# Reading an antibody interface with a clostridial metallopeptidase

The starting design was an antibody Fv modelled against a metallopeptidase family protein from Clostridia.

Target: MDAFPSINEILEILNEIAEEIPGEFFRRLNKGIILLPDYKLHKNSKDPNKLYVMGEYSSDITGRQIRIYYGSLKKVYHDMPLEILKVKLKDVLLHEFTHHLESLAGENNLEIKDATALAKYMENDF

Starting design: VH: QVQLVQSGAEMKKPGASVKVSCKASGYTSTKDVFHWVRQAPGQGLEWMGWIALYNGETNYAQKFQDWVTMTRDTSINTAYMELRLRSDDTAVYYCARSYSINRGSGMDDWGQGTLVTVSS VL: DIQMTQSPSFLSASVGDRVTITCRASQGINKFLAWYQQKPGKAPKLLIYAAEVLHRGVPSRFGGSGSGTEFTLTISSLQPEDFATYYCQQGYEVPLTFGPGTKVEIK

Predicted structure:
């Protein structure tokens, strides 16, 4: 028996969290948010003190995407109570949205407003 | 608990347009995307594009770019696909939903399909 | 565009057999691959996403594996209700593309 939620349970939690995020933050996120089964190590990761990448933001010619790594979440949050895990998952997701909005802000002024709105949203959840 | 119910079958002539609706009933999220996928008789599946319910943002397969328009009405949780028809567009047209998290990874729920028959 | 191929195109097997269907992408797609089951006259049903994750409610006899360009769908013990056509679909880039399908017939 694995006490850490299954990948489908994490997917459900992440979708609940995404519903709370203001919809304008999804603008031009054409490849969406993808939950991958793998873990990913940070390029500066060193044994035995591994550094896991839990989320990342990708922007290339094919589009803009947030990637969440289930394997990394499991490695880092293995014993975490569910209520705390939901808070951590929200933090991971909002962190990647911050990168998305900052990337859009580098292209035009409308994106600066969106980054400000996200910052205010994150402050209200604290 | 989400069901996708599409409008009924249509018979059209080449040059006409068809507008297929896809209503989500039950619990829905504004962050979902709705795909349109077609299947000609005896053939495989062909992705046409998607629309984000939240803001109406679309992404069309280039093949359909000049022929299809996807819209939505969030007040009734309904997506629409309008296609300017040619003689080879006879197919069953499906709407399908994916969560924002699974956008390109999988289409979780599918409508029953709408047969559009194009005859001269 | 990413071309998807499947083999075999047709497969005939007995109840209880292990069935393997393969899917190949024309370029690397990481694990952005889904499998669908479609029965005659019905909409497709999602079986597997992210190459290996069973969708909710899918029987455990179904399994997926692969990464990059080569992927497999396995049915460990074929059941009569598994008569269907199976499609893979890449979700790596638009346009999203499907394989041509594999029709599974039960002897």
């Amino acid at each position: 028996m694995d006490a850490f939620p299954s990948i489908n349970e994490i997917l459900e939690i992440l979708n609940e969290i995404a519903e709370e995020i203001p919809g304008e933050f999804f603008r031009r996120l054409n490849k969406g948010i993808i939950l991958l089964p793998d873990y990913k190590l940070h390029k500066n990761s060193k044994d035995p003190n591994k550094l896991y990448v839990m989320g990342e933001y990708s922007s290339d010619i094919t589009g803009r995407q947030i990637r969440i790594y289930y394997g990394s979440l499991k490695k880092v949050y293995h014993d975490m109570p569910l209520e705390i895990l939901k808070v951590k998952l929200k933090d991971v997701l909002l962190h990647e949205f911050t990168h998305h909005l900052e990337s859009l802000a580098g292209e035009n002024n409308l994106e600066i407003k969106d980054a400000t709105a996200l910052a205010k949203y994150m402050e209200n959840d604290f | 608990q989400v069901q996708l119910v599409q409008s009924g079958a249509e018979m059209k002539k080449p040059g006409a347009s068809v507008k297929v609706s896809c209503k989500a009933s039950g619990y829905t999220s504004t962050k979902d995307v709705f795909h349109w996928v077609r299947q000609a008789p005896g053939q495989g599946l062909e992705w046409m594009g998607w629309i984000a319910l939240y803001n109406g943002e679309t992404n069309y397969a280039q093949k359909f770019q000049d022929w299809v328009t996807m819209t939505r009405d969030t007040s009734i949780n309904t997506a629409y696909m309008e296609l300017r028809l040619r003689s080879d567009d006879t197919a069953v047209y499906y709407c399908a939903r994916s969560y924002s998290i699974n956008r390109g990874s999988g289409m979780d729920d599918w409508g029953q399909g709408t047969l559009v028959t194009v005859s001269s | 565009d990413i071309q998807m191929t499947q083999s075999p195109s047709f497969l005939s097997a007995s109840v209880g057999d292990r069935v393997t269907i393969t899917c190949r992408a024309s370029q690397g797609i990481n694990k952005f691959l889904a499998w669908y089951q479609q029965k005659p006259g019905k909409a497709p049903k999602l079986l597997i996403y992210a190459a290996e994750v069973l969708h909710r409610g899918v029987p455990s006899r179904f399994g997926g594996s692969g990464s990059g360009t080569e992927f497999t769908l396995t049915i460990s013990s074929l059941q009569p209700e598994d008569f269907a056509t199976y499609y893979c679909q890449q979700g790596y880039e638009v346009p999203l593309t499907f394989g041509p399908g594999t029709k599974v017939e039960i002897k």

HC and LC mark the binder's heavy and light chains, each numbered sequentially. HC K31 hydrogen-bonded to the target backbone at A18, E19 and I21, while HC I101 in CDR-H3 nestled between a target helix (L11, L14, N15) and strand (I33). The light chain covered the same helix around N8 and the stretch from I34 to D38.

All structures and effects on binding came from computation, not experiment. Each round was compared with the parent, the best design so far, and only improvements were carried forward.

## Round 1

LC F32->W + LC Y49->D was predicted to weaken binding. The larger tryptophan kept the phenylalanine's contacts and reached target R67. Aspartate, however, lost the tyrosine's hydrogen bond to target N8 and its packing against L11, and HC R103 lost a hydrogen bond. Placing a charge near a hydrophobic leucine may have been costly.

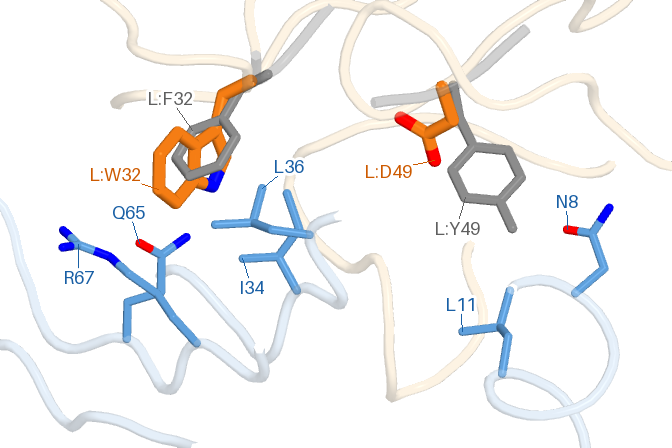
LC F32->W + LC Y49->D near target N8, L11, I34 and R67, with old side chains gray, new ones orange and target residues blue. The close-ups each come from a single predicted structure, whose polar contacts are dashed; only those that persist from model to model count as bonds in the text.

## Round 2

With HC T30->S + LC H55->R, the modelled complex appeared about as stable as the parent. Serine grazed target E19 as threonine had, and arginine gave up a marginal contact with target N8. Polar contacts appeared elsewhere, including a salt bridge from LC R56 to target E12, without a net benefit.

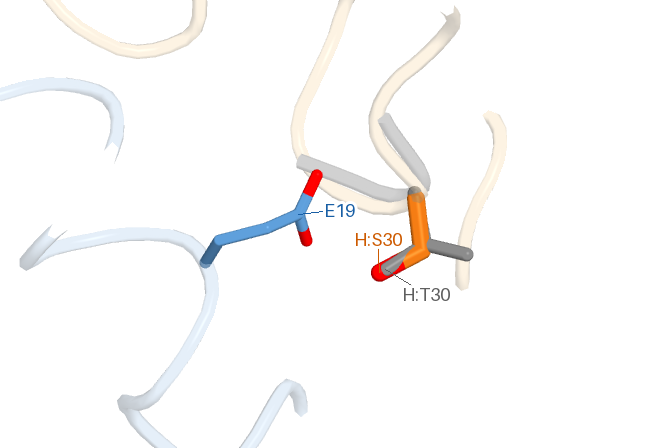
HC T30->S beside target E19.

## Round 3

The calculation placed HC W50->T + HC N59->H level with the parent. The small threonine lost the tryptophan's packing against target N30, but histidine closed in on that same residue. One CDR-H2 ring plausibly stood in for another.

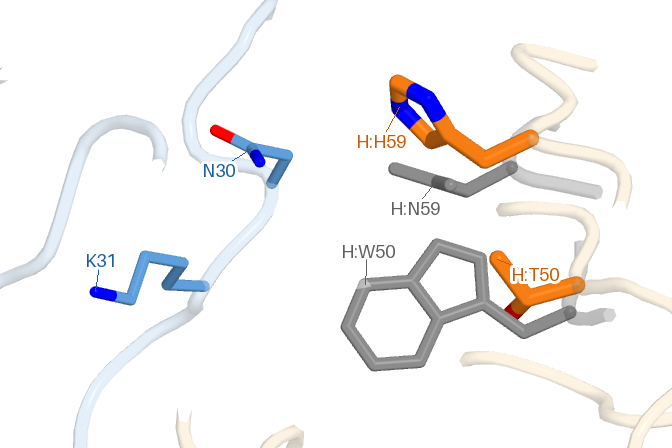
HC W50->T + HC N59->H near target N30 and K31.

## Round 4

For LC L54->G + LC R56->Y, the expected effect on complex formation was essentially nil. LC position 54 bonded to target N8 through its backbone, so glycine preserved the bond without a side chain. Tyrosine, like the arginine before it, only skimmed the target.

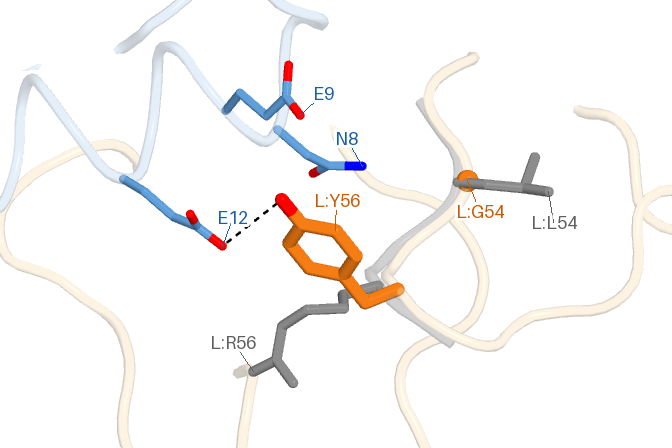
LC L54->G + LC R56->Y near target N8, E9 and E12.

## Round 5

HC Y54->S + LC E52->A was predicted to weaken binding. Both shorter side chains fell out of contact, leaving target G23 and P37 respectively, and LC Y49 slipped off target L11. The lost packing apparently outweighed new hydrogen bonds elsewhere, though neither replacement could be singled out.

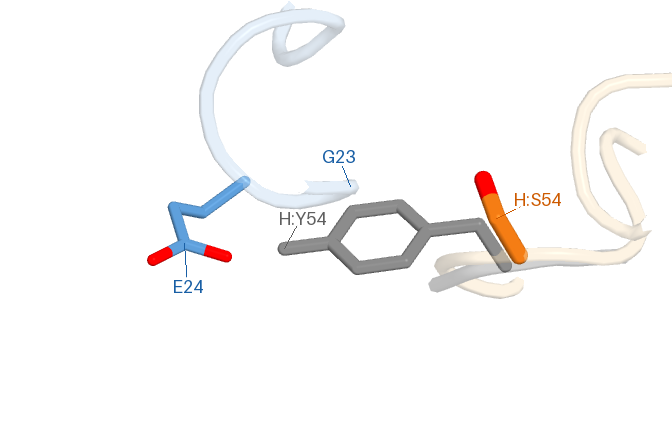
HC Y54->S beside target G23 and E24.

## Round 6

Carrying LC Y49->D + LC A50->F, the modelled complex appeared less stable than the parent. Phenylalanine lay against target I34, L36 and P37, where alanine had hardly reached the surface. Yet aspartate again abandoned target N8 and L11, and LC K31 and LC F32 lost some packing. Suspicion of the aspartate grew, although the bulky ring might also have displaced its neighbours.

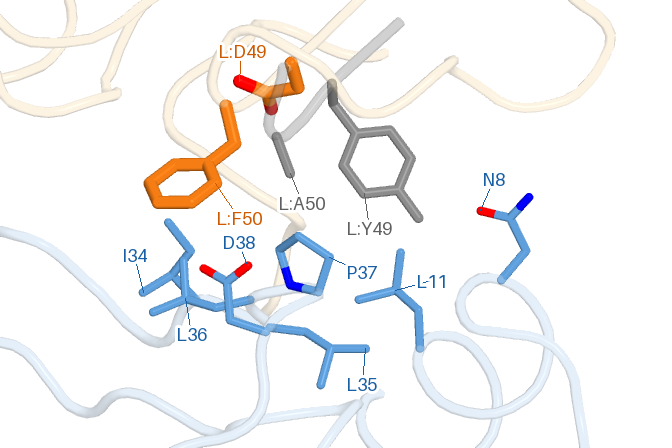
LC Y49->D + LC A50->F near target N8, L11, I34, L36 and P37.

## Round 7

HC S105->N + LC Y49->Q was computed to be on a par with the parent. Asparagine turned a faint contact with target I34 into packing, while glutamine lost the tyrosine's hold on target N8 and L11. Either a neutral amide suited this spot better than aspartate, or the heavy-chain replacement compensated.

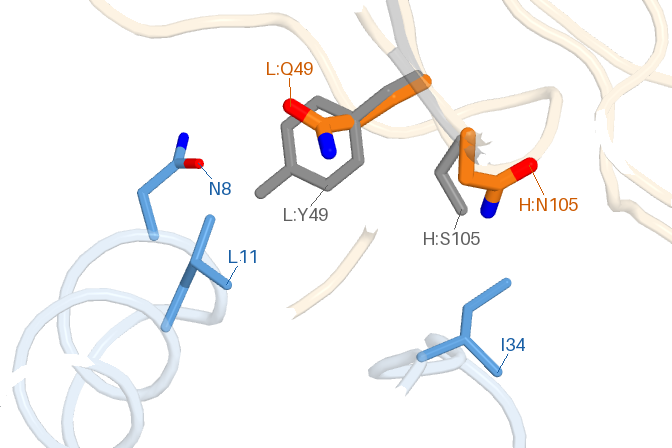
HC S105->N + LC Y49->Q near target N8, L11 and I34.

## Round 8

For HC K31->D + LC R56->T, the predicted consequence was a large loss of binding. The variant could not be placed reliably, so its contacts were unknown. In the parent, LC R56 was peripheral, whereas HC K31 bonded to the target backbone near a helix end. Exposed carbonyl oxygens welcome lysine's ammonium group and repel a carboxylate, making the charge reversal the likelier cause.

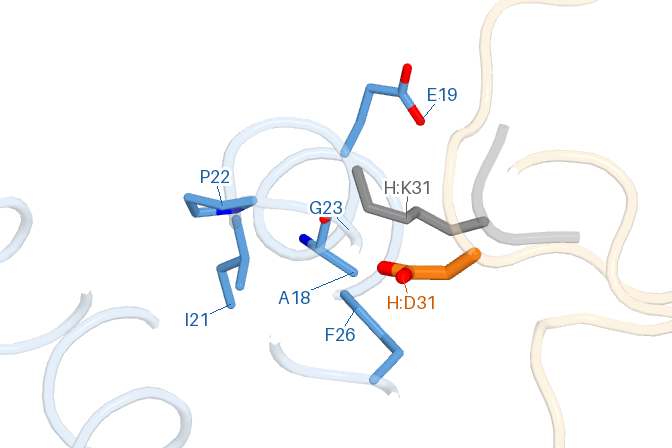
HC K31->D, laid onto the parent's pose, near target A18, E19, I21 and F26.

## Round 9

HC T30->H + LC Y92->D was expected to weaken binding. Histidine stayed at the fringe of target E19, and aspartate retained the backbone hydrogen bond to target K31. Elsewhere, LC Y49 left target L11 while LC A50 met P37. Contacts at the replaced positions did not explain the decline.

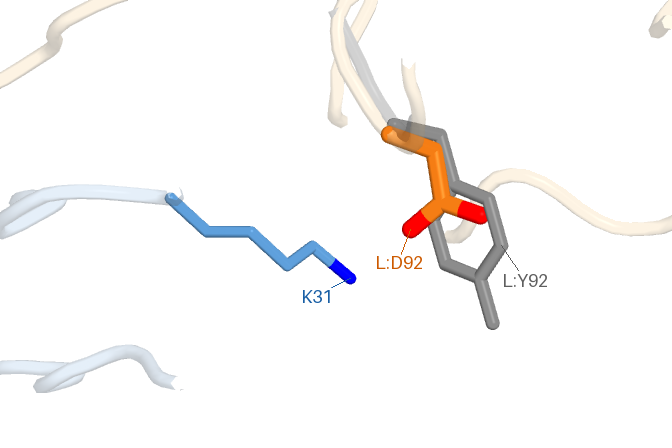
LC Y92->D beside target K31.

## Round 10

With HC S29->T + HC Y54->G, the complex was modelled as roughly matching the parent in stability. Threonine exchanged serine's hydrogen bond to target E19 for packing, and glycine lost contact with target G23. The tyrosine thus seemed dispensable here, pointing tentatively to LC E52->A as the liability in round 5.

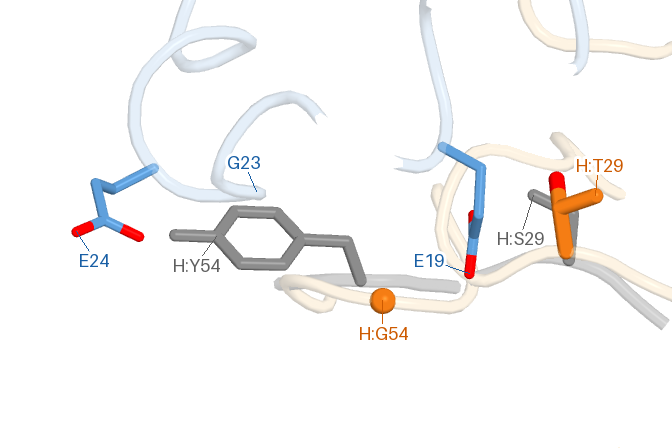
HC S29->T + HC Y54->G near target E19, G23 and E24.

## Round 11

The calculation placed HC I101->V + HC R103->H above the parent, and both replacements were kept. Valine preserved isoleucine's packing against target L11, L14, N15 and I33 and added a backbone hydrogen bond to N15, which HC S100 also engaged. Histidine stayed against target G32 but lost arginine's bond to the L29 backbone. Farther away, HC E57 met target R27 and LC E93 met target T62. Smaller side chains may have let CDR-H3 settle closer.

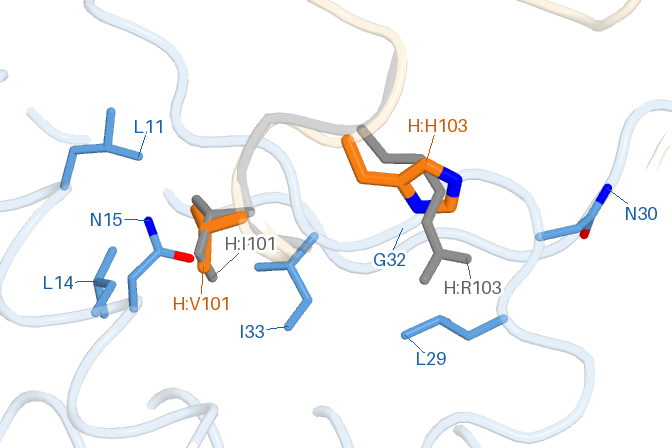
HC I101->V + HC R103->H among target L11, L14, N15, L29, G32 and I33.

## Round 12

For LC N30->E + LC F32->L, the expected effect on complex formation was a gain, and this variant became the parent. Glutamate formed a salt bridge with target R67, which asparagine had only brushed. Leucine held the hydrophobic target residues I34 and L36 while releasing the polar Q65 and R67. Together they plausibly matched CDR-L1 more closely to this mixed surface.

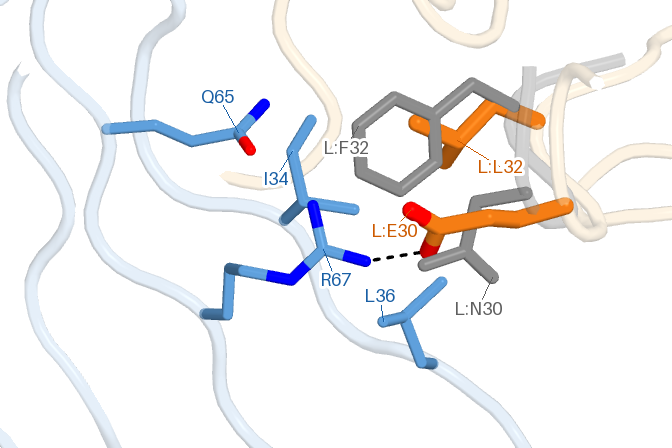
LC N30->E + LC F32->L near target I34, L36, Q65 and R67.

## Round 13

HC Y99->P + HC N102->L was predicted to strengthen binding and was carried forward. Proline rested against target N15, as tyrosine had. Leucine lost asparagine's contacts with target L11 and L35 but kept the backbone-to-backbone bond with I33. HC S100 now paired with that backbone too, and HC H103 reached target K31. Since proline restricts backbone rotation, the pair may have favored a loop shape suited to the target's strand.

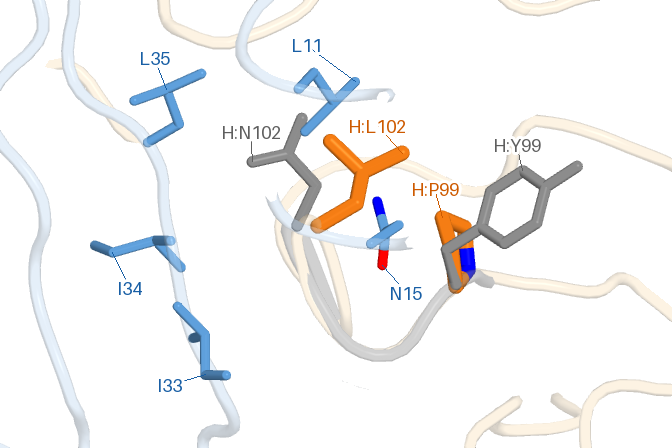
HC Y99->P + HC N102->L near target L11, N15, I33 and L35.

## Round 14

Carrying HC P99->V + LC E52->K, the modelled complex appeared less stable than the parent. Lysine turned a like-charge encounter with target D38 into a salt bridge, and valine still touched target N15. However, HC S100 and HC L102 both lost their backbone bonds to target I33, and LC Y49 left target L11. Strand pairing probably mattered more than the new charge pair.

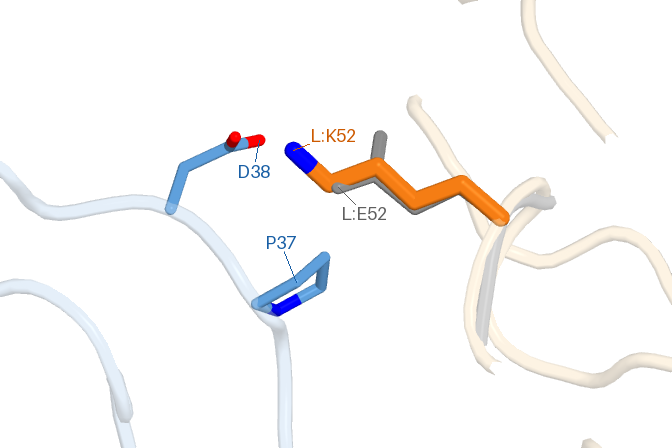
LC E52->K beside target P37 and D38.

## Round 15

HC L102->P + HC H103->K was computed to fall far below the parent. Proline gained packing against target L11, I34 and L35 but lost leucine's backbone bond to I33. Lysine bonded to that backbone instead, losing histidine's contact with target K31, and HC S100 released target N15. Proline lacks a backbone amide hydrogen and may have forced the loop into a poorer alignment.

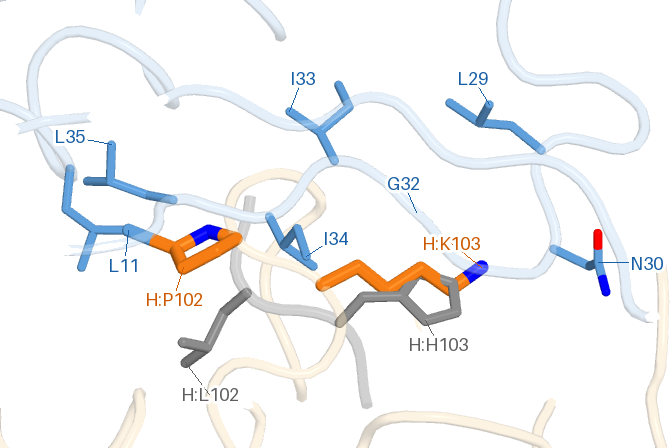
HC L102->P + HC H103->K near target L11 and G32 through L35.

## Round 16

For LC L32->I + LC V53->L, the predicted consequence was a large loss of binding. Isoleucine still lay against target I34, and leucine against target I7 and P37, so the contacts offered no explanation. Altered branching or bulk might have fitted poorly, however conservative the replacements looked.

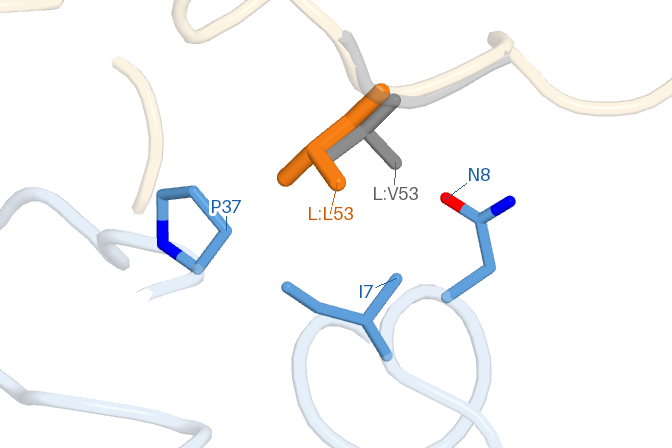
LC V53->L near target I7, N8 and P37.

## Round 17

LC K31->L + LC Y92->F was expected to leave binding about unchanged. Leucine gave up the salt bridge to target D38 but packed against both P37 and D38, while phenylalanine lost the backbone bond to target K31. LC E52 also ceased to crowd the like-charged target D38, perhaps offsetting those losses.

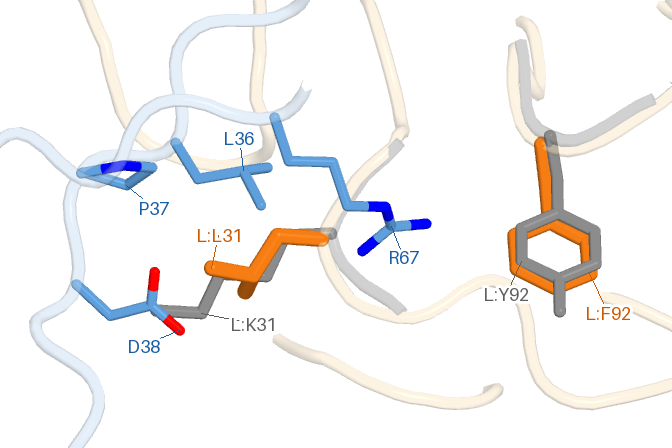
LC K31->L + LC Y92->F near target L36, P37, D38 and R67.

## What the target wanted

The best design emerged from round 13 and combined HC Y99->P + HC I101->V + HC N102->L + HC R103->H + LC N30->E + LC F32->L. Its predicted binding was far better than the starting design's, with a confidently modelled interface.

Final design: VH: QVQLVQSGAEMKKPGASVKVSCKASGYTSTKDVFHWVRQAPGQGLEWMGWIALYNGETNYAQKFQDWVTMTRDTSINTAYMELRLRSDDTAVYYCARSPSVLHGSGMDDWGQGTLVTVSS VL: DIQMTQSPSFLSASVGDRVTITCRASQGIEKLLAWYQQKPGKAPKLLIYAAEVLHRGVPSRFGGSGSGTEFTLTISSLQPEDFATYYCQQGYEVPLTFGPGTKVEIK

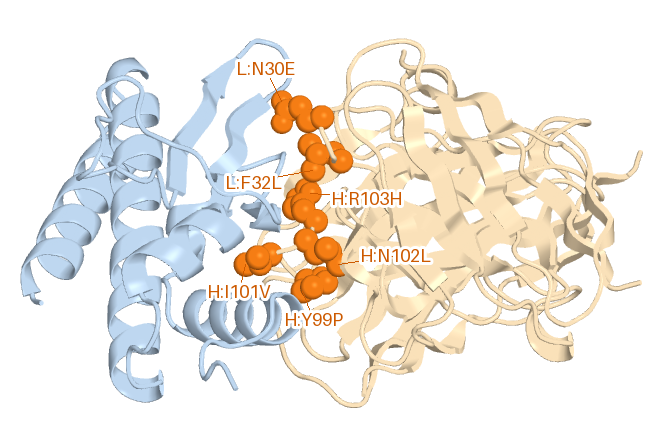
The final complex, with the target pale blue, the binder pale orange and side chains that differ from the start as orange spheres.

Because replacements came in pairs, preferences at single positions remained inferences. The predictions favored a CDR-H3 that paired with target I33 through the backbones of HC S100 and HC L102, with proline at HC 99 and histidine at HC 103. A compact hydrophobic residue at HC 101 fitted among target L11, L14 and I33.

Around that core, they favored lysine at HC 31 for the target's backbone carbonyls, an acid at LC 30 facing target R67, leucine at LC 32 against target I34, and valine at LC 53 against target I7 and P37. Tyrosine at LC 49 spanned target N8 and L11, though glutamine was tolerated in one pairing.

The predictions disfavored variants with aspartate at HC 31, LC 49 or LC 92, proline at HC 102, alanine or lysine at LC 52, or joint reshaping of LC L32 and LC V53. Extra packing or a new salt bridge did not rescue variants that disturbed the pairing between CDR-H3 and the target's strand.